Substitutions in a minibinder against a putative pterin-4-alpha-carbinolamine dehydratase

The binder covers a mostly helical surface of its target, a putative pterin-4-alpha-carbinolamine dehydratase. Aromatic and aliphatic side chains mingle with glycine and alanine along this surface, with charged residues toward its ends and strand and loop residues at its border. The binder has 64 residues and three helices. Every structure here is a computed prediction, and every outcome comes from assessing the modelled interface rather than from measurement.

Target sequence: MTEKLTDPAQNADLAPLLKNGWELSDGQDAITKSFKFDDFVGAFGWMAKAAIHAEKMDHHPEWSNVYNTVTVTLTTHDVDGLSPLDVQLAGKMDAL

Starting binder sequence: VSPRARRAARRILPILEEGLEGRGDRRETLREVIRLLERQAAQAGEEYVREVFSEVARLAKRML

Predicted structure:
């Protein structure tokens, strides 16, 4: 089972993500980032790749797509906050 | 197609359906998406990834 991250604002594993455009929520229970593409086809292709990783992890994003933009929020409901799964999936998304 | 790959594909397809909604170039955009999915399936190094992209492509073709 995954464990809740303590003190996410000071967490060493989260720090690189926060420097790479992920933003921590006021309650420190979620991270959010918007990804921009040239058009919908690019945005969709990226989402399909990300969804495959999410399915492998059995950990899924809360996200939306408007034309060329995908806005992603990651949180772990089981722990009412952030977990290593959020960090892992965010890293995969940044690397796609 | 494994049940896991089918499940993933069925999670992905609604994203496509919603993204095409209201577009004047729906069919052309859908064809481009299908080409992208087929290319990704061909380039996949892992059977699970290939199965998912192939299945999404198969489902997307039914939308034409």
């Amino acid at each position: 089972m995954t464990e809740k991250l303590t003190d996410p604002a000071q967490n060493a594993d989260l720090a690189p993500l926060l420097k790479n455009g992920w933003e921590l929520s006021d309650g420190q229970d979620a991270i959010t980032k918007s990804f921009k593409f040239d058009d919908f086809v690019g945005a969709f292709g990226w989402m399909a790749k990300a969804a495959i990783h999410a399915e492998k992890m059995d950990h899924h994003p809360e996200w939306s797509n408007v034309y060329n933009t995908v806005t992603v929020t990651l949180t772990t409901h089981d722990v009412d906050g952030l977990s290593p799964l959020d960090v892992q999936l965010a890293g995969k998304m940044d690397a796609l | 197609v494994s049940p896991r790959a089918r499940r993933a594909a069925r999670r992905i397809l609604p994203i496509l359906e919603e993204g095409l909604e209201g577009r004047g170039d729906r069919r052309e955009t859908l064809r481009e998406v299908i080409r992208l999915l087929e290319r990704q399936a061909a380039q996949a190094g892992e059977e699970y990834v290939r199965e998912v992209f192939s299945e999404v492509a198969r489902l997307a073709k039914r939308m034409l």

Trial 1. L37M, E46Q and V49I change three binder residues: Leu37 rests on target Phe44, Glu46 forms a salt bridge with target Lys56, and Val49 touches target Ile52. The set is predicted to be strongly unfavorable for binding. The variant cannot be placed reliably on the target. Losing the charge pair may contribute, but the three effects cannot be separated.

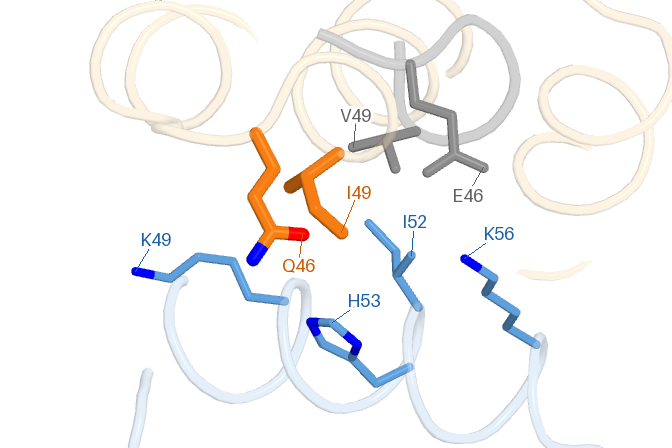
V49I and E46Q near target Lys49, Ile52, His53 and Lys56, with old side chains gray, new ones orange and target residues blue. Dashes in these pictures mark polar contacts in a single prediction; the text follows the consensus of the predictions, so the two can differ.

Trial 2. L37S alone replaces the leucine in the binder's second helix that meets target Phe44. With it, the binder's predicted hold on the target loosens sharply. No dependable binding arrangement emerges. Serine is small and polar, and probably cannot cover the aromatic ring as leucine does.

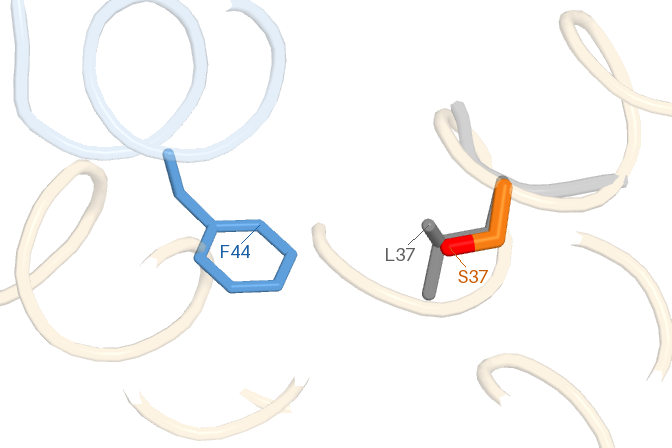
L37S overlaid on the earlier design's pose, beside target Phe44.

Trial 3. L37F puts an aromatic ring in place of the same leucine against target Phe44. Compared with the best design so far, it produces much looser predicted binding. Its contacts are uncertain. Hydrophobicity alone seems insufficient here, and the rigid ring may be too bulky for the space.

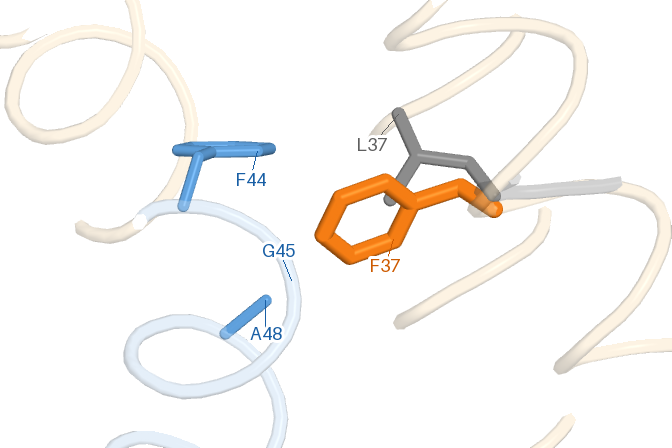
L37F overlaid on the earlier pose, with target Phe44, Gly45 and Ala48.

Trial 4. G19P replaces a glycine in the binder's first helix that only grazes target Phe40 and Asn65. It is computed to be highly unfavorable for binding, and the binder's position becomes uncertain. Proline lacks the amide hydrogen used in helical hydrogen bonds, so it may distort the backbone.

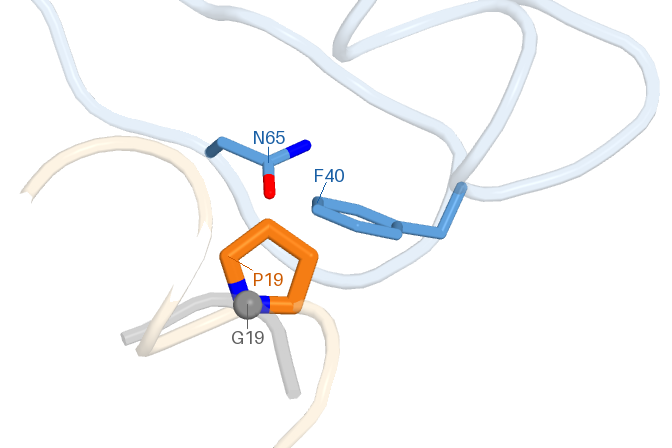
G19P overlaid on the earlier pose, near target Phe40 and Asn65.

Trial 5. R11A, L20F and E32D come together. Binder Arg11 pairs with target Glu55 and lies against His60, binder Leu20 brushes target Phe40, and binder Glu32 touches target Val41. The modelled hold loosens greatly, leaving no trustworthy interface. Removal of the Arg11 salt bridge is one plausible cause, though it is not tested alone.

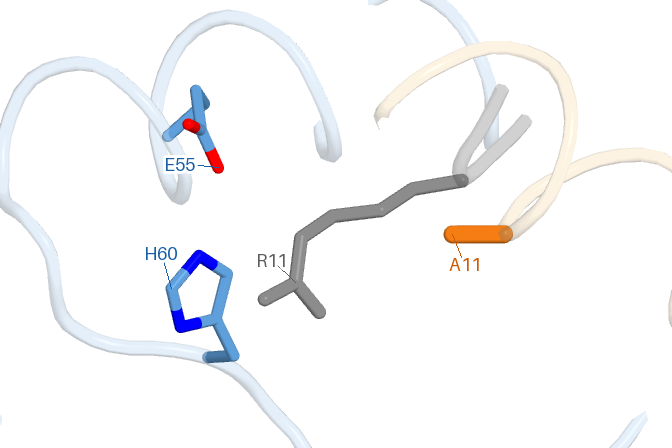
R11A with target Glu55 and His60.

Trial 6. R4E, L36K and Y48N span all three binder helices. Arg4 has marginal contact with target Glu55 and Lys56, Leu36 covers target Val41 and Gly45, and Tyr48 lies on target Ile52 and Lys56. Against the best design so far, they produce far looser computed binding. The new contacts cannot be assigned. Charge near a nonpolar patch, loss of the tyrosine ring and repulsion from target Glu55 could each play a part.

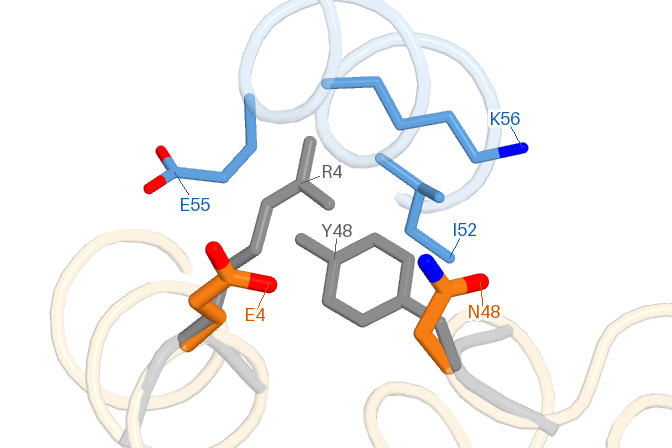
Y48N and R4E overlaid on the earlier pose, with target Ile52, Glu55 and Lys56.

Trial 7. R23H, E32A and F53I alter a binder loop arginine that skims target Phe40 and Tyr67, the glutamate on target Val41, and a third-helix phenylalanine against target Lys49 and Ile52. The combination is predicted to be very unfavorable for binding. The complex is poorly defined. Isoleucine may cover less of the target helix than the ring does, but either other substitution could be responsible.

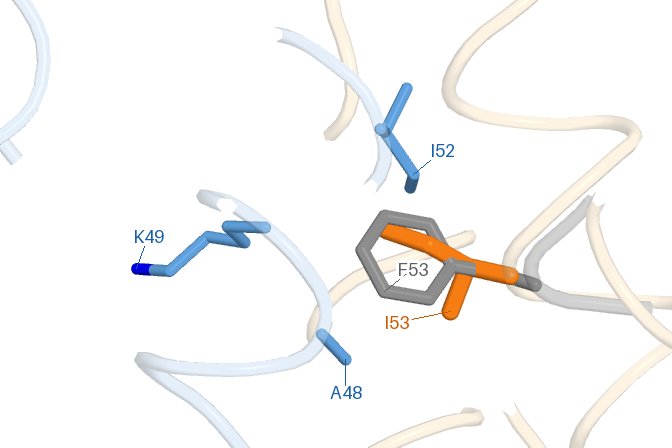
F53I with target Ala48, Lys49 and Ile52.

Trial 8. I12Y replaces a first-helix isoleucine nestled among target Phe44, Ala48 and Ala51. The binder's expected hold weakens greatly, and its placement is unreliable. The small target alanines allow a close approach, which probably leaves little room for a tyrosine ring and its hydroxyl.

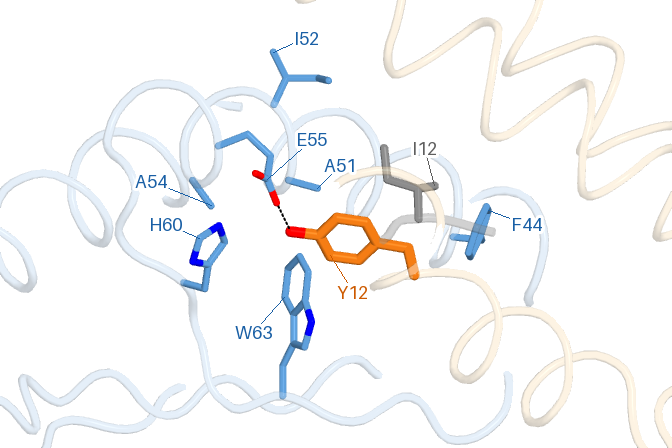
I12Y among target residues including Phe44, Ala51, Glu55 and Trp63.

Trial 9. L36N changes the binder leucine lying over target Val41 and Gly45. It produces much looser modelled binding than the best design so far, with no reliable contacts to inspect. Glycine leaves a shallow hollow on a helix, and a short polar amide likely fills it less well than leucine.

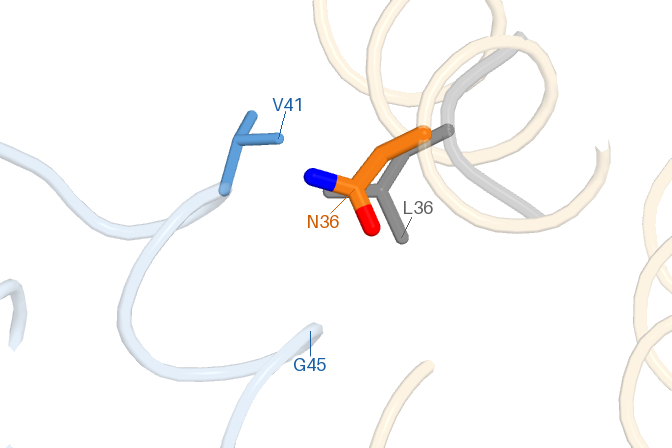
L36N with target Val41 and Gly45.

Trial 10. L37E introduces an acid where binder Leu37 meets target Phe44. It is predicted to be strongly unfavorable for binding, and the binder has no well-defined seat. Burying a carboxylate without a partner is costly, which may add to the loss of leucine's fit.

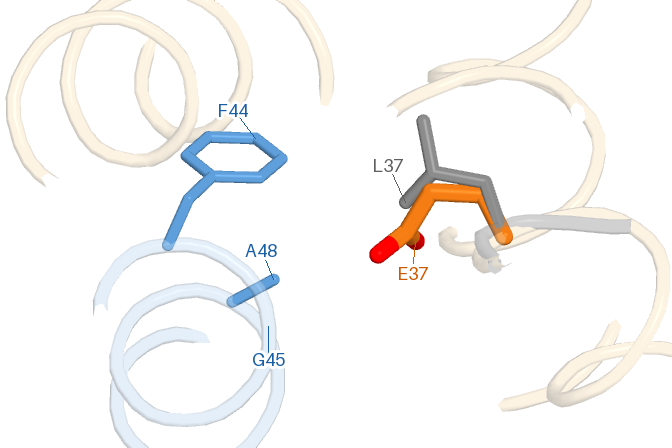
L37E overlaid on the earlier pose, with target Phe44, Gly45 and Ala48.

Trial 11. R23M, V33I and L36M replace the binder arginine at the fringe of target Phe40 and Tyr67, the valine on target Val41 and Phe44, and the leucine on target Val41 and Gly45. With these, the computed hold loosens markedly. The bound arrangement is unclear. The second helix may be sensitive even to modest changes of shape, or the loop substitution may be the cause.

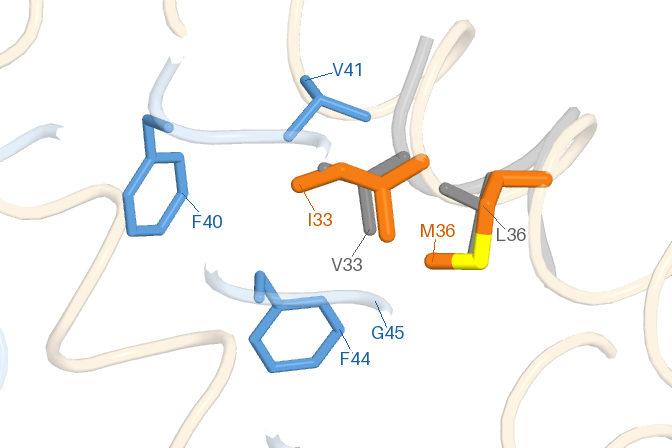
V33I and L36M with target Phe40, Val41, Phe44 and Gly45.

Trial 12. R23L changes only the binder loop arginine, which lightly touches target Phe40 and Tyr67. Relative to the best design so far, it gives far looser predicted binding and no credible placement. The arginine's slight contacts do not explain so large an effect.

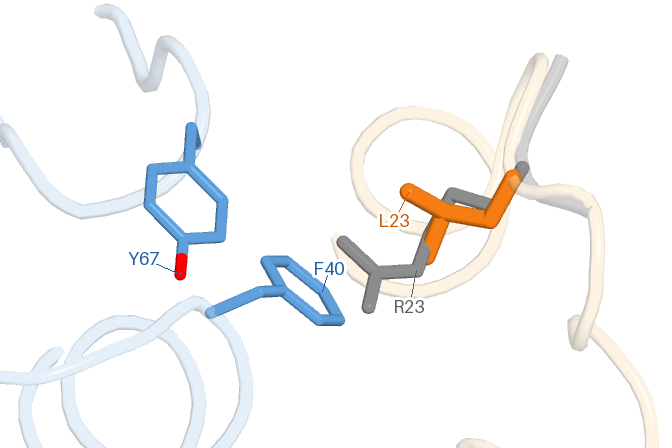
R23L overlaid on the earlier pose, near target Phe40 and Tyr67.

Trial 13. L16F replaces the first-helix leucine that sits against target Phe40 and Phe44. It is modelled as highly unfavorable for binding, and the interface is unresolved. Aromatic rings can stack well, but this space may fit only the smaller, branched leucine.

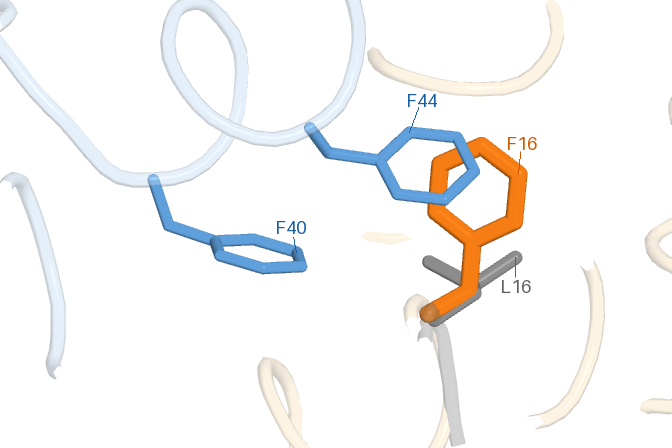
L16F overlaid on the earlier pose, with target Phe40 and Phe44.

Trial 14. L16Y puts tyrosine at the same binder contact with target Phe40 and Phe44. The predicted hold slackens greatly, and the binder's location is again doubtful. That both aromatic residues fare poorly suggests a problem with ring size or shape, beyond any cost of the hydroxyl.

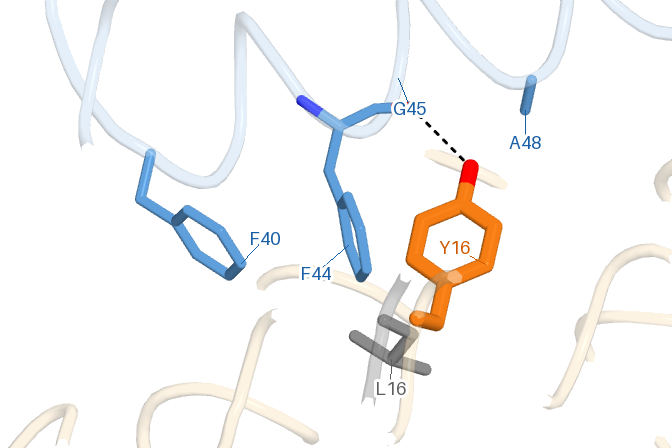
L16Y with target Phe40, Phe44, Gly45 and Ala48.

Trial 15. A8V, E46D and F53P change the binder alanine against target Glu55, the glutamate paired with target Lys56, and the phenylalanine on target Lys49 and Ile52. They produce much looser computed binding than the best design so far. No contacts can be trusted. Proline removes the ring and may bend the third helix, making it a likely but unproven cause.

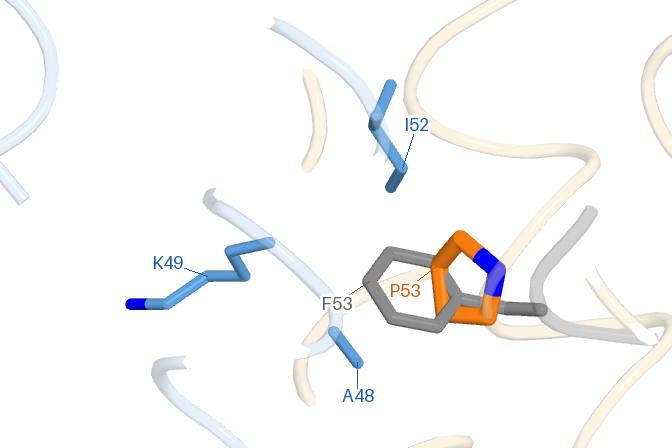
F53P with target Ala48, Lys49 and Ile52.

Trial 16. R11A, L37I and E46L replace the binder arginine on target Glu55 and His60, the leucine on target Phe44, and the glutamate bridging to target Lys56. The set is predicted to be very unfavorable for binding, with an uncertain bound geometry. Neither alanine nor leucine can keep a salt bridge, which may explain this, so isoleucine at binder position 37 cannot be judged separately.

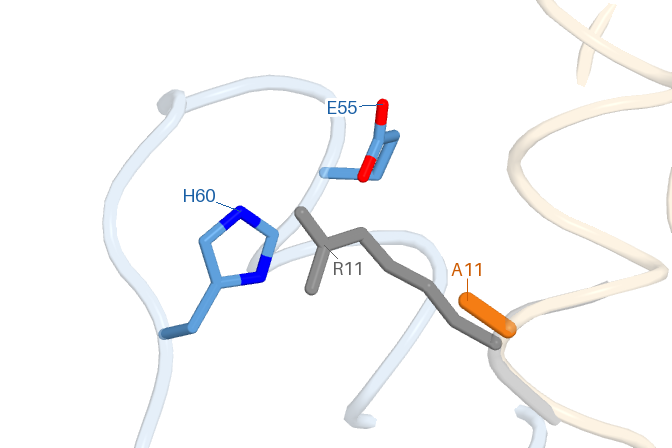
R11A overlaid on the earlier pose, with target Glu55 and His60.

Trial 17. R4S replaces the arginine near the start of the binder's first helix, which only brushes target Glu55 and Lys56. With it, the predicted hold tightens greatly, and R4S is carried forward in the best design so far. Binder Ser4 keeps just a glancing contact with target Glu55, so direct contacts do not explain the gain. Removing a long, positive side chain near target Lys56 may relieve repulsion, or serine may suit the start of the helix.

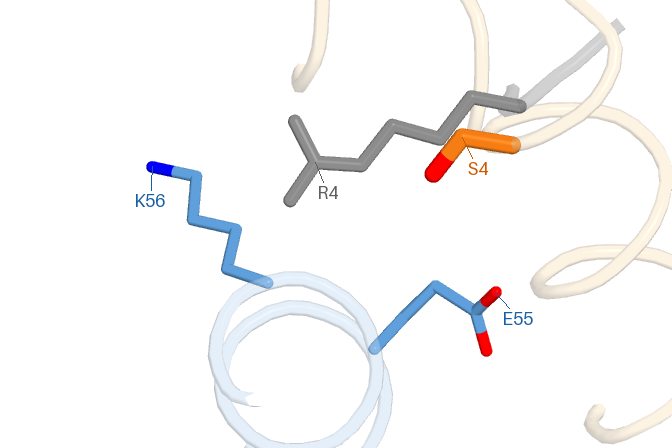
R4S with target Glu55 and Lys56.

Trial 18. L37F, now in the binder carrying Ser4, again replaces the leucine against target Phe44. Compared with the best design so far, it produces far looser predicted binding and cannot be positioned with confidence. Leu37 stays. The same result in two backgrounds supports the inference that the ring fits poorly here.

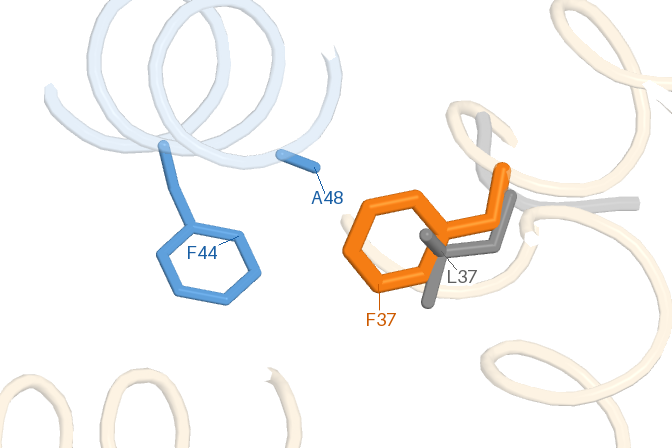
L37F with target Phe44 and Ala48.

Trial 19. A8L, R35E and V49E are made in the binder carrying Ser4. Its Ala8 touches target Glu55, its Arg35 in the second helix has no consistent target contact, and its Val49 in the third meets target Ile52. The combination is predicted to be favorable for binding, and all three are kept. Binder Leu8 reaches target Ala51 and Ile52 as well as Glu55. Binder Glu49 still lies on target Ile52 and adds a salt bridge to target Lys56, while binder Glu35 finds no lasting partner. Elsewhere, binder Gln40 now hydrogen bonds to the backbone of target Gly45 and rests on target Lys49. There are possible costs: binder Glu32 comes near the like-charged target Asp39, binder Arg7 loses its salt bridge to target Glu55, and binder Arg11 and Ile15 lose contact with target His60 and Trp63, respectively. Broader nonpolar coverage and the new polar interactions probably outweigh these, though no single substitution can take the credit.

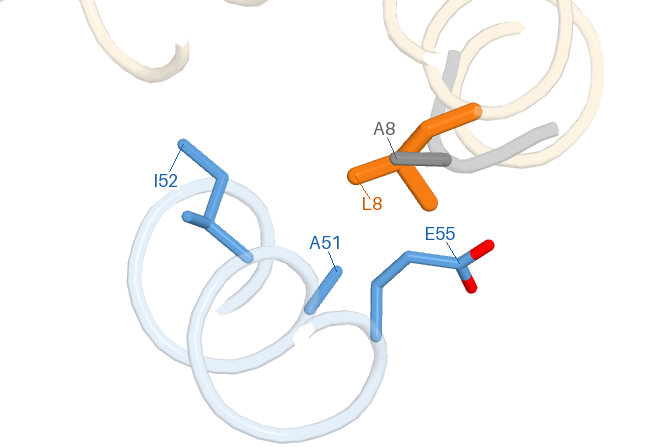
A8L with target Ala51, Ile52 and Glu55.

The best design overall carries R4S, A8L, R35E and V49E. It is predicted to bind far better than the starting design, and its interface is modelled with confidence.

Final binder sequence: VSPSARRLARRILPILEEGLEGRGDRRETLREVIELLERQAAQAGEEYEREVFSEVARLAKRML

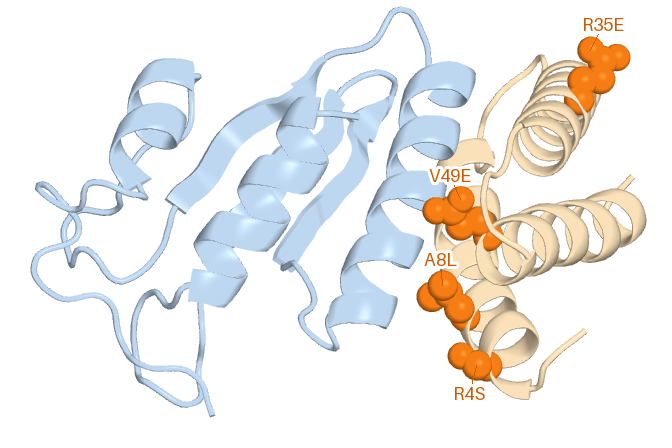
The whole final complex, with the target pale blue, the binder pale orange and side chains that differ from the start as orange spheres.

The predictions favor a closely fitted aliphatic core around target Phe44. Binder Ile12, Ile15, Leu16, Val33, Leu37 and Val56 all touch that residue, while binder Leu36 covers target Val41 and Gly45. Single substitutions support leucine at binder positions 16, 36 and 37 and isoleucine at 12 over the alternatives tried alone. A second cluster surrounds target Ile52, where binder Leu8 and Val52 supply aliphatic surface and Tyr48 and Phe53 supply rings, although their individual contributions are not isolated.

At the charged end of the site, the favored design offers complementary charges: binder Arg11 for target Glu55, and binder Glu46 and Glu49 for target Lys56. At binder position 4, small, neutral serine is strongly preferred to arginine.

The predictions disfavor the aromatic residues tried at binder positions 12, 16 and 37, asparagine at 36, serine or glutamate at 37, proline at 19 and leucine at 23. These variants all lack a reliable modelled complex, so the reasons remain tentative. Overall, the models favor aliphatic side chains of the right size over the target's nonpolar center, with opposite charges facing its Glu55 and Lys56.